Mutants of a helical minibinder against a bacterial thioredoxin domain-containing protein

The starting design was a 70-residue minibinder that lay with two helices against a loop-rich face of a bacterial thioredoxin domain-containing protein.

Target: MKALVLLGFLILNPLLFSQKIQSSLKFNRIDGRKISLDKYLSQGPVLINFWATWCGPCKKEMIHLDRLSKKYKNNGLNILSISIDTQRSLSEVKRYVRSKRYNFDVFIDPNQQIFKKLNGNIMPTNILIDRNGVIFWMHYGYIPGDEVTMESKILEVLNQ

Starting design: SNPEERKEDIKIIKIIMKIIEKILKKLDKKIIKVRNSKNGDEKEYRRLMKLANKLMYMKHQLKEMKKALQ

The predicted pose of the binder on its target:
Amino acid sequence: MKALVLLGFLILNPLLFSQKIQSSLKFNRIDGRKISLDKYLSQGPVLINFWATWCGPCKKEMIHLDRLSKKYKNNGLNILSISIDTQRSLSEVKRYVRSKRYNFDVFIDPNQQIFKKLNGNIMPTNILIDRNGVIFWMHYGYIPGDEVTMESKILEVLNQ
Amino acid sequence: SNPEERKEDIKIIKIIMKIIEKILKKLDKKIIKVRNSKNGDEKEYRRLMKLANKLMYMKHQLKEMKKALQ
Repeated sequence: MKALVLLGFLILNPLLFSQKIQSSLKFNRIDGRKISLDKYLSQGPVLINFWATWCGPCKKEMIHLDRLSKKYKNNGLNILSISIDTQRSLSEVKRYVRSKRYNFDVFIDPNQQIFKKLNGNIMPTNILIDRNGVIFWMHYGYIPGDEVTMESKILEVLNQ
Repeated sequence: SNPEERKEDIKIIKIIMKIIEKILKKLDKKIIKVRNSKNGDEKEYRRLMKLANKLMYMKHQLKEMKKALQ
């Protein structure tokens, strides 16, 4: 099979090889603890949000992630906010999170290994995962109003 | 490097950061326009967002360089 045919197949069907995320995947919480994805999936669907302190659109979105976390936590939704800031900026990440006191868990990915593994690209990157670890919805970027679509997708996955 | 050279480097960095800020403002308007158009092009939207991300990170790196020179 020619490389061009394989490449075309991957472009047309990008989710065939990343449809399900390993529930054993571990995240480095900002306080230093490692937590496995399966701990959150046992409670319900998970929204993984990648952000950075230098990313203005990410910060605008996080206000809405705080609202959505508060609104749907009792329905089993967990929002995992993962900073891709490098190690050099870690104190800035901690200061920002502390000042905002958002109602979701914050994690760090300073070498961007989790970001790359989950096909992160355009900031912010949002990945909504159902309780079986299957990717339900992916969204790149943020402009005001996108949170309406995001809430609609959260409602859909909660009603599965 | 000597103090006068550092002062000039900081000045140049500030000018470049201001240029990036102006480009980002224009890019934000274009991104919103592309998203809201009736025949919105998702490919063009993602291209513009990726460019905006690169510029935001470049501005961040320049800010860090400026700090190191001060």

Binder helix 1 rested on target I143 and formed a salt bridge to target D146. Helix 2 ran from target Y140, G141 and I122, past M123, to W54, C55 and P57. All structures, and the effect of every mutation, were predicted by computation rather than measured. Mutations refer to the binder, and each mutant was built from and compared with the running best.

(1) The first mutant combined M49→Q, A52→F and E64→L. M49 had packed against target I122 and G141, A52 had no steady contact, and E64 lay near the like-charged target E92. Predicted binding was greatly reduced, with no reliable pose. A polar glutamine may have suited the hydrophobic patch poorly, or the phenylalanine may have lacked room.

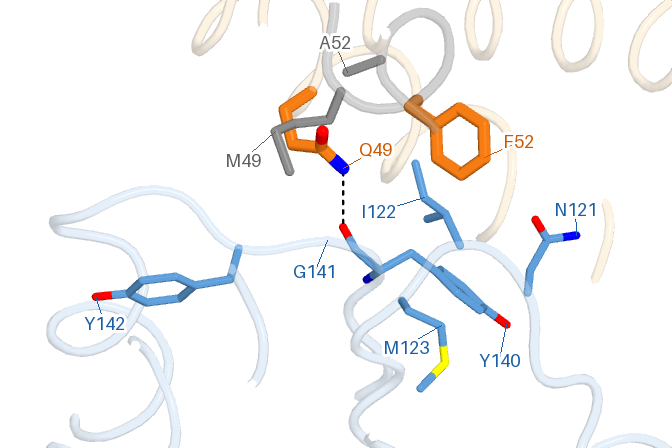
M49→Q and A52→F near target I122 and G141, with old side chains gray, new ones orange and target residues blue. These views use one predicted model apiece and draw its polar contacts as dashes; some don't hold up in repeat predictions, and the text doesn't count them.

(2) M56→W, Y57→L and H60→Y replaced three residues surrounding target W54; M56 also touched target C55 and P57. The calculation strongly disfavored this mutant and found no convincing placement for it. Larger rings at 56 and 60 may have crowded the target loop.

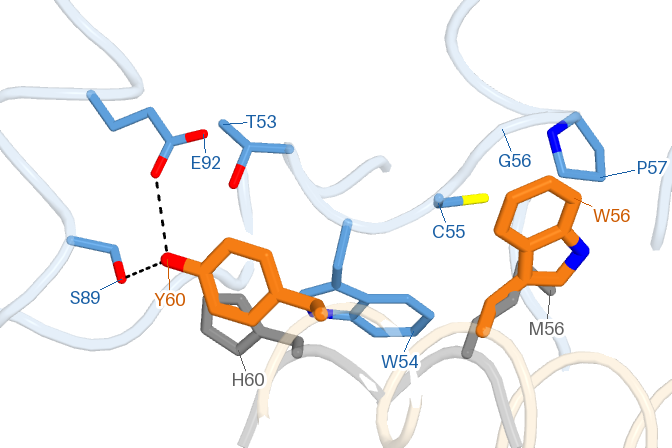
M56→W and H60→Y near target W54, C55 and P57.

(3) R35→K, M56→L and H60→D altered the bridge to target D146 and two contacts with target W54. They were predicted to diminish binding sharply. The binder docked differently, with L56 on target N121 and Y140 and D60 hydrogen-bonded to Y140. Disturbing both ends of the interface probably undid the original fit.

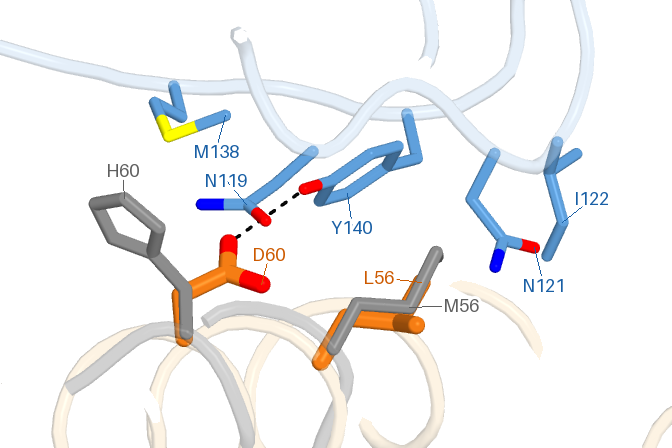
M56→L and H60→D in superimposed designs, with target N119, N121 and Y140.

(4) In I32→V, N53→L and H60→V, the outgoing residues touched target I143, M123 and W54, respectively, with N53 hydrogen-bonded to the M123 backbone. The set was predicted to be very harmful, and no pose could be assigned with confidence. A leucine side chain cannot form that hydrogen bond, which may have contributed.

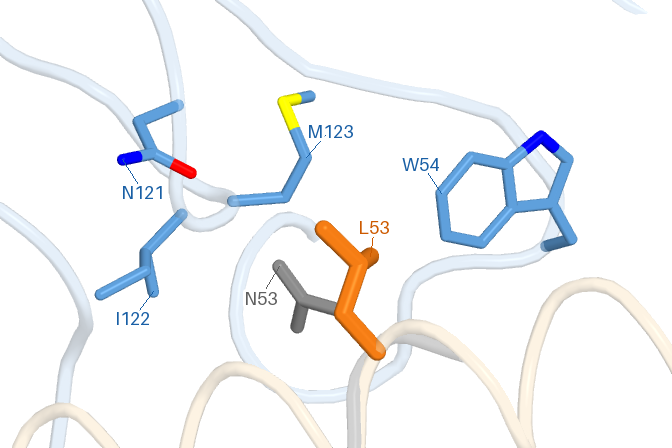
N53→L in superimposed designs, beside target W54, I122 and M123.

(5) K50→L, Q61→E and K63→R replaced a lysine lying on target I122 and two residues without steady partners. Predicted binding improved, and this mutant became the running best. L50 stayed on I122, E61 formed a salt bridge with target R88, and R63 made no lasting contact. Both the better hydrophobic match and the new charge pair were plausible contributors.

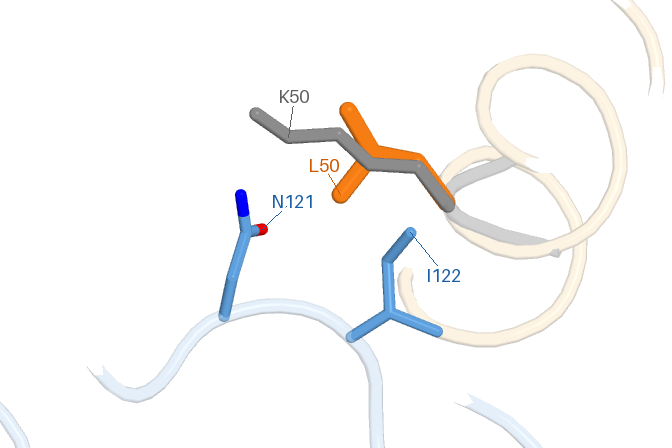
K50→L beside target N121 and I122.

(6) M49→S, M56→Q and E61→Y exchanged the methionines on target I122 and W54, along with the partner of target R88. The mutant was heavily disfavored by the calculation and had no dependable pose. Giving up two hydrophobic side chains and a charge pair was probably too costly.

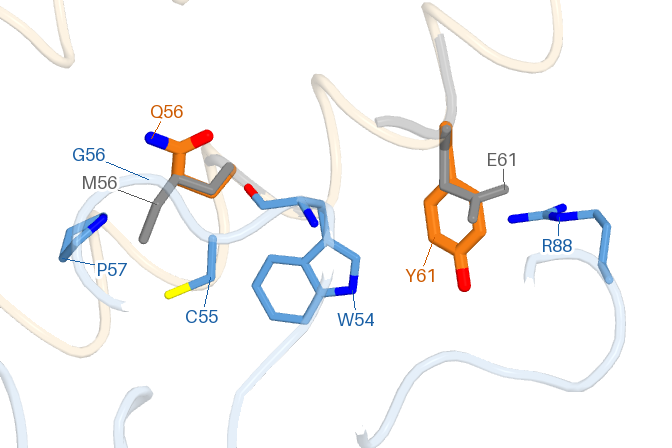
M56→Q and E61→Y in superimposed designs, near target W54, P57 and R88.

(7) R35→A, R46→I and E61→W changed the residues bridging to target D146, lying on target I122 and bridging to target R88. Predicted binding fell steeply. In a different pose, A35 met target P57 and W61 met target F17. The two salt bridges may have helped set the binder's orientation.

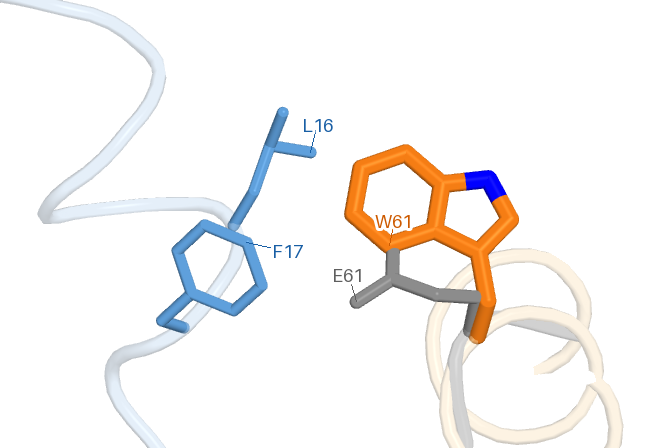
E61→W in superimposed designs, with target L16 and F17.

(8) I32→V, R46→E and E64→S affected contacts with target I143, I122 and R88, respectively, and removed the acid near target E92. Together they were predicted to be harmless but no real help, and the running best was kept. V32 and S64 lost steady contact, while binder H60 gained a hydrogen bond to E92. E46 still lay on I122, suggesting that this contact did not need a positive charge.

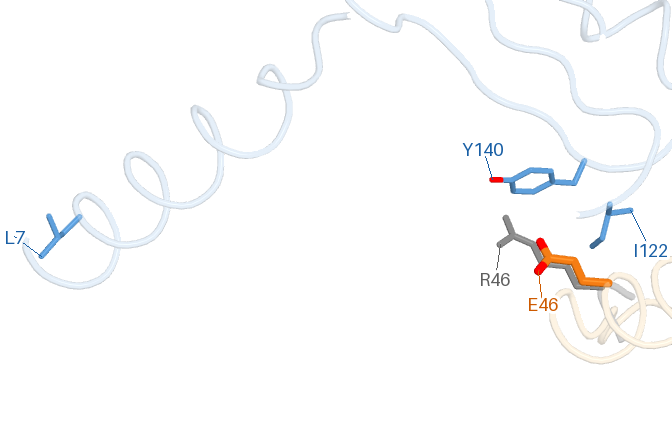
R46→E near target I122 and Y140.

(9) The next mutant carried R46→I, N53→I and E61→Q. R46 and N53 had touched target I122, N53 had bonded to the target M123 backbone, and E61 had paired with target R88. The calculation strongly disfavored it. I46 remained on I122 and I53 packed against target W54 and M123, but the hydrogen bond and salt bridge were gone. Packing apparently could not replace them.

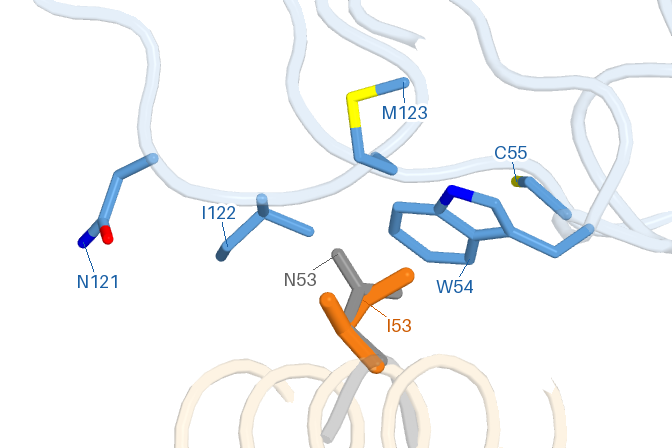
N53→I among target W54, I122 and M123.

(10) R35→T, H60→N and E61→Y replaced both salt-bridging residues and a histidine that touched target W54 and hydrogen-bonded to target R88. The changes were predicted to be very harmful. The binder moved, bringing N60 to target N119 and Y140, and Y61 to target L10 and F17. Again, loss of the charge pairs may have released it.

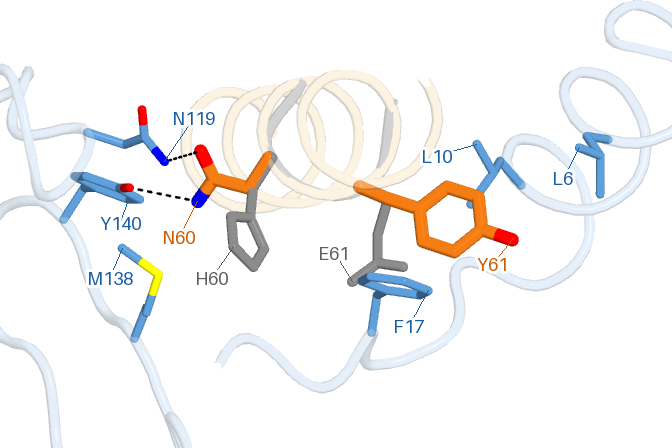
H60→N and E61→Y in superimposed designs, with target F17, N119 and Y140.

(11) E61→I alone changed the residue paired with target R88. Predicted binding was reduced. I61 found no steady partner, and binder E64 also lost contact with R88. This single mutation supported the inference that the acid at 61 was useful in itself.

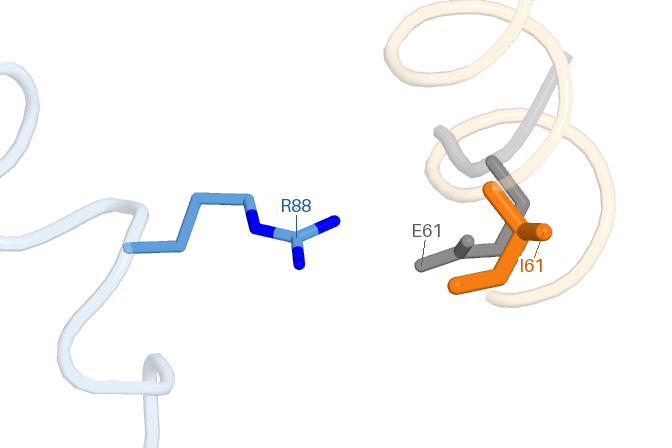
E61→I beside target R88.

(12) M49→V and L50→N changed two residues on target I122, and H60→F changed one contacting target W54 and R88. The combination was predicted to diminish binding greatly. In a new pose, V49 reached target I143, N50 had no partner, and F60 lay against target F17, N119 and M138. Poorer hydrophobic cover of I122 was one possible cause.

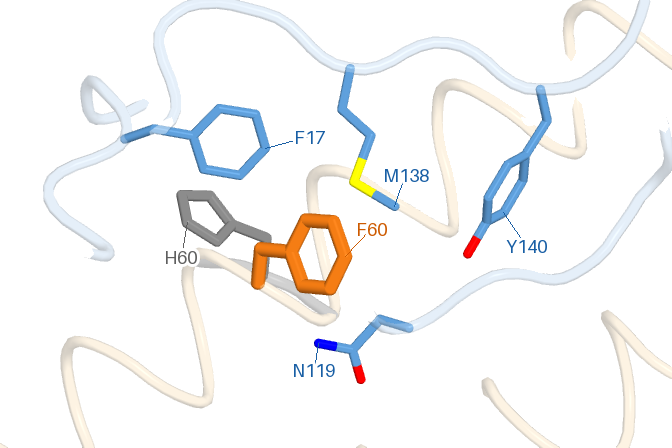
H60→F in superimposed designs, with target F17, N119 and M138.

(13) I32→Y, N53→V and Y57→F were made at the contacts with target I143, the M123 backbone and W54, respectively. Predicted binding dropped markedly. Both new rings kept their partners, and binder Y45 gained a hydrogen bond to the target Y140 backbone. V53 packed against target W54, I122 and M123 but made no hydrogen bond, a possible reason for the decline.

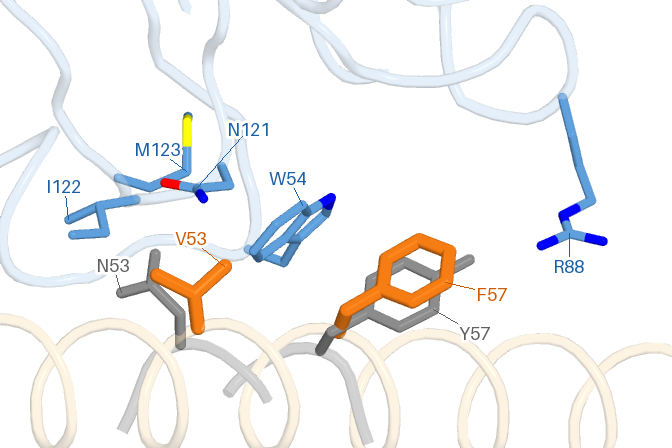
N53→V and Y57→F near target W54, I122 and M123.

(14) For R35→F, Y45→S and R46→Q, the old residues had bridged to target D146, grazed target Y140 to Y142, and rested on target I122. The calculation strongly disfavored the mutant. The pose shifted: F35 lay on target I143 without the salt bridge, binder I32 lost I143, and S45 made no steady contact. Helix 1 had probably lost some of its anchorage.

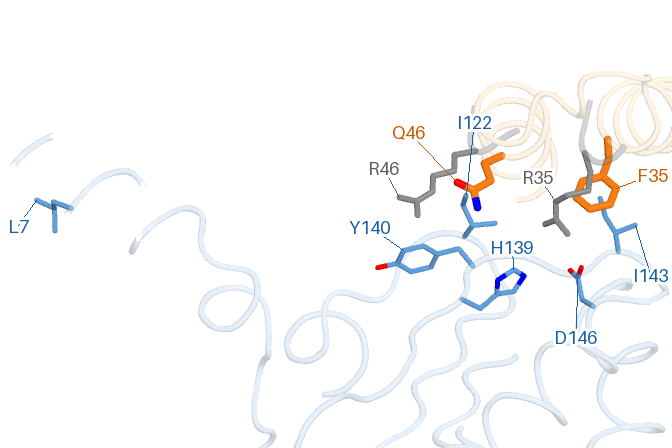
R35→F and R46→Q near target I122, I143 and D146.

(15) I31→Y, N53→Y and Y57→Q replaced a marginal contact with target I143, the hydrogen-bond partner of target M123, and a ring on target W54. They were predicted to be very harmful. All three new residues packed against the target, but the backbone bond disappeared and binder R46 left target I122. Tyrosine was perhaps too long for position 53.

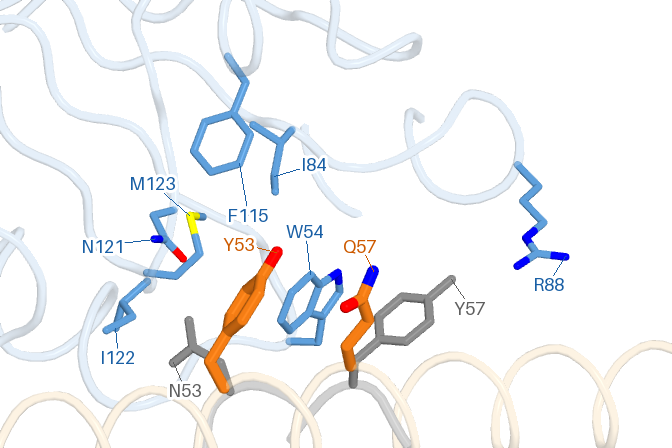
N53→Y and Y57→Q near target W54, I122 and M123.

(16) E64→L was now made alone, at a residue lying against target R88 and close to target E92. It was predicted to boost binding and became the running best. L64 only brushed target R88 and S89, while binder H60 gained a hydrogen bond to S89. Relief of repulsion from E92 probably helped, although serine, tested with other changes in mutant 8, had brought no net gain. The result also suggested that E64→L was not the problem in mutant 1.

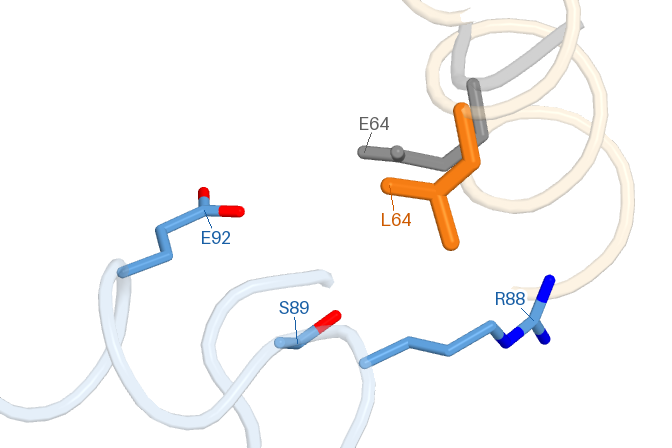
E64→L near target R88, S89 and E92.

(17) K33→R and A68→E changed residues with no steady contact, and N53→T changed the one bonded to the target M123 backbone. The calculation favored this mutant, making it the running best. T53 kept the hydrogen bond and added packing on target W54, E68 bridged to target R88, and R33 remained free. Binder Y45 bonded to the target Y140 backbone and L50 reached target N121, though H60 lost target S89. Threonine resembles valine in shape but carries a hydroxyl, which may explain its fit; the new salt bridge could equally account for the gain.

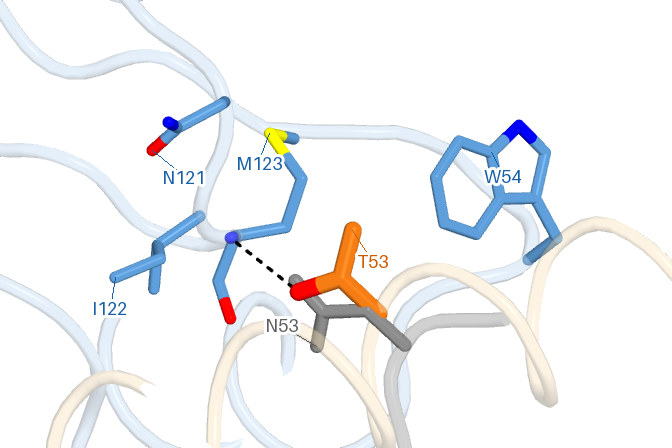
N53→T among target W54, I122 and M123.

(18) Y57→M replaced a ring lying against target W54. Predicted binding was essentially unchanged, and the tyrosine was kept. M57 still packed on W54, although binder T53 no longer did. An aromatic side chain therefore seemed dispensable here.

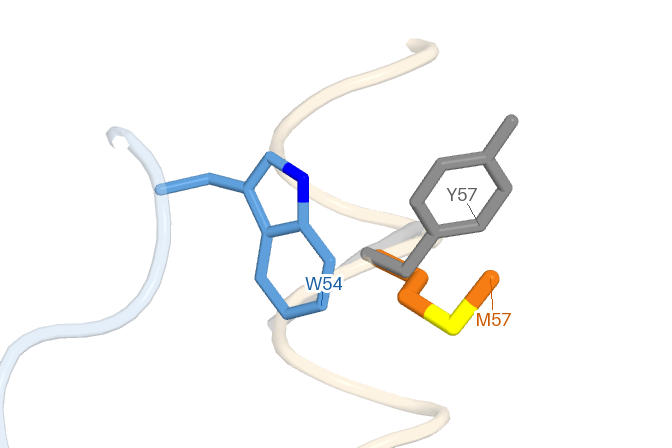
Y57→M beside target W54.

Mutant 17 was the best design overall, with a confidently modelled interface and predicted binding far above that of the start. It carried K33→R, K50→L, N53→T, Q61→E, K63→R, E64→L and A68→E. In the final model, binder R63 also formed a salt bridge with target E92.

Final design: SNPEERKEDIKIIKIIMKIIEKILKKLDKKIIRVRNSKNGDEKEYRRLMLLATKLMYMKHELRLMKKELQ

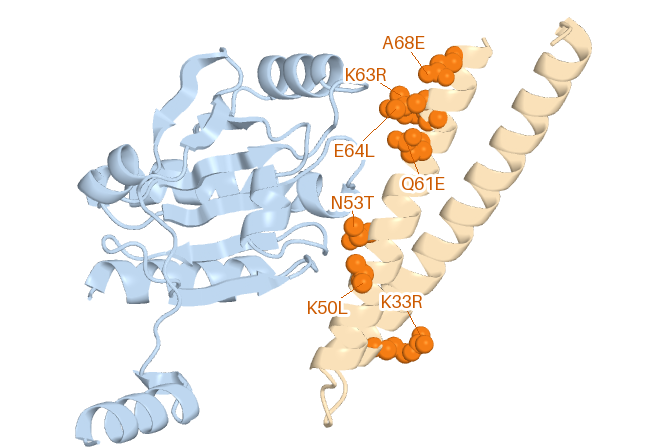
The final complex, with the target pale blue, the binder pale orange and side chains that differ from the start as orange spheres.

The predictions favored a hydrophobic strip on the binder: M49 and L50 over target I122, M56 against target W54, C55 and P57, and tyrosine or methionine at 57 alongside H60 on W54. Within that strip, they favored a small polar residue at binder position 53, threonine or asparagine, able to hydrogen-bond to the target M123 backbone. At one end, they favored binder R35 paired with target D146, with I31 and I32 on target I143. At the other, they favored acids at binder 61 and 68 facing target R88, and leucine at 64 in place of an acid near target E92.

The calculation disfavored every mutant that replaced binder R35, M49, M56, H60 or E61, or put a hydrophobic or bulky residue at 53, so these changes appeared best avoided. Only the preferences at 61 and 64 and the tolerance at 57 were isolated by single mutations; the rest were inferred from combinations.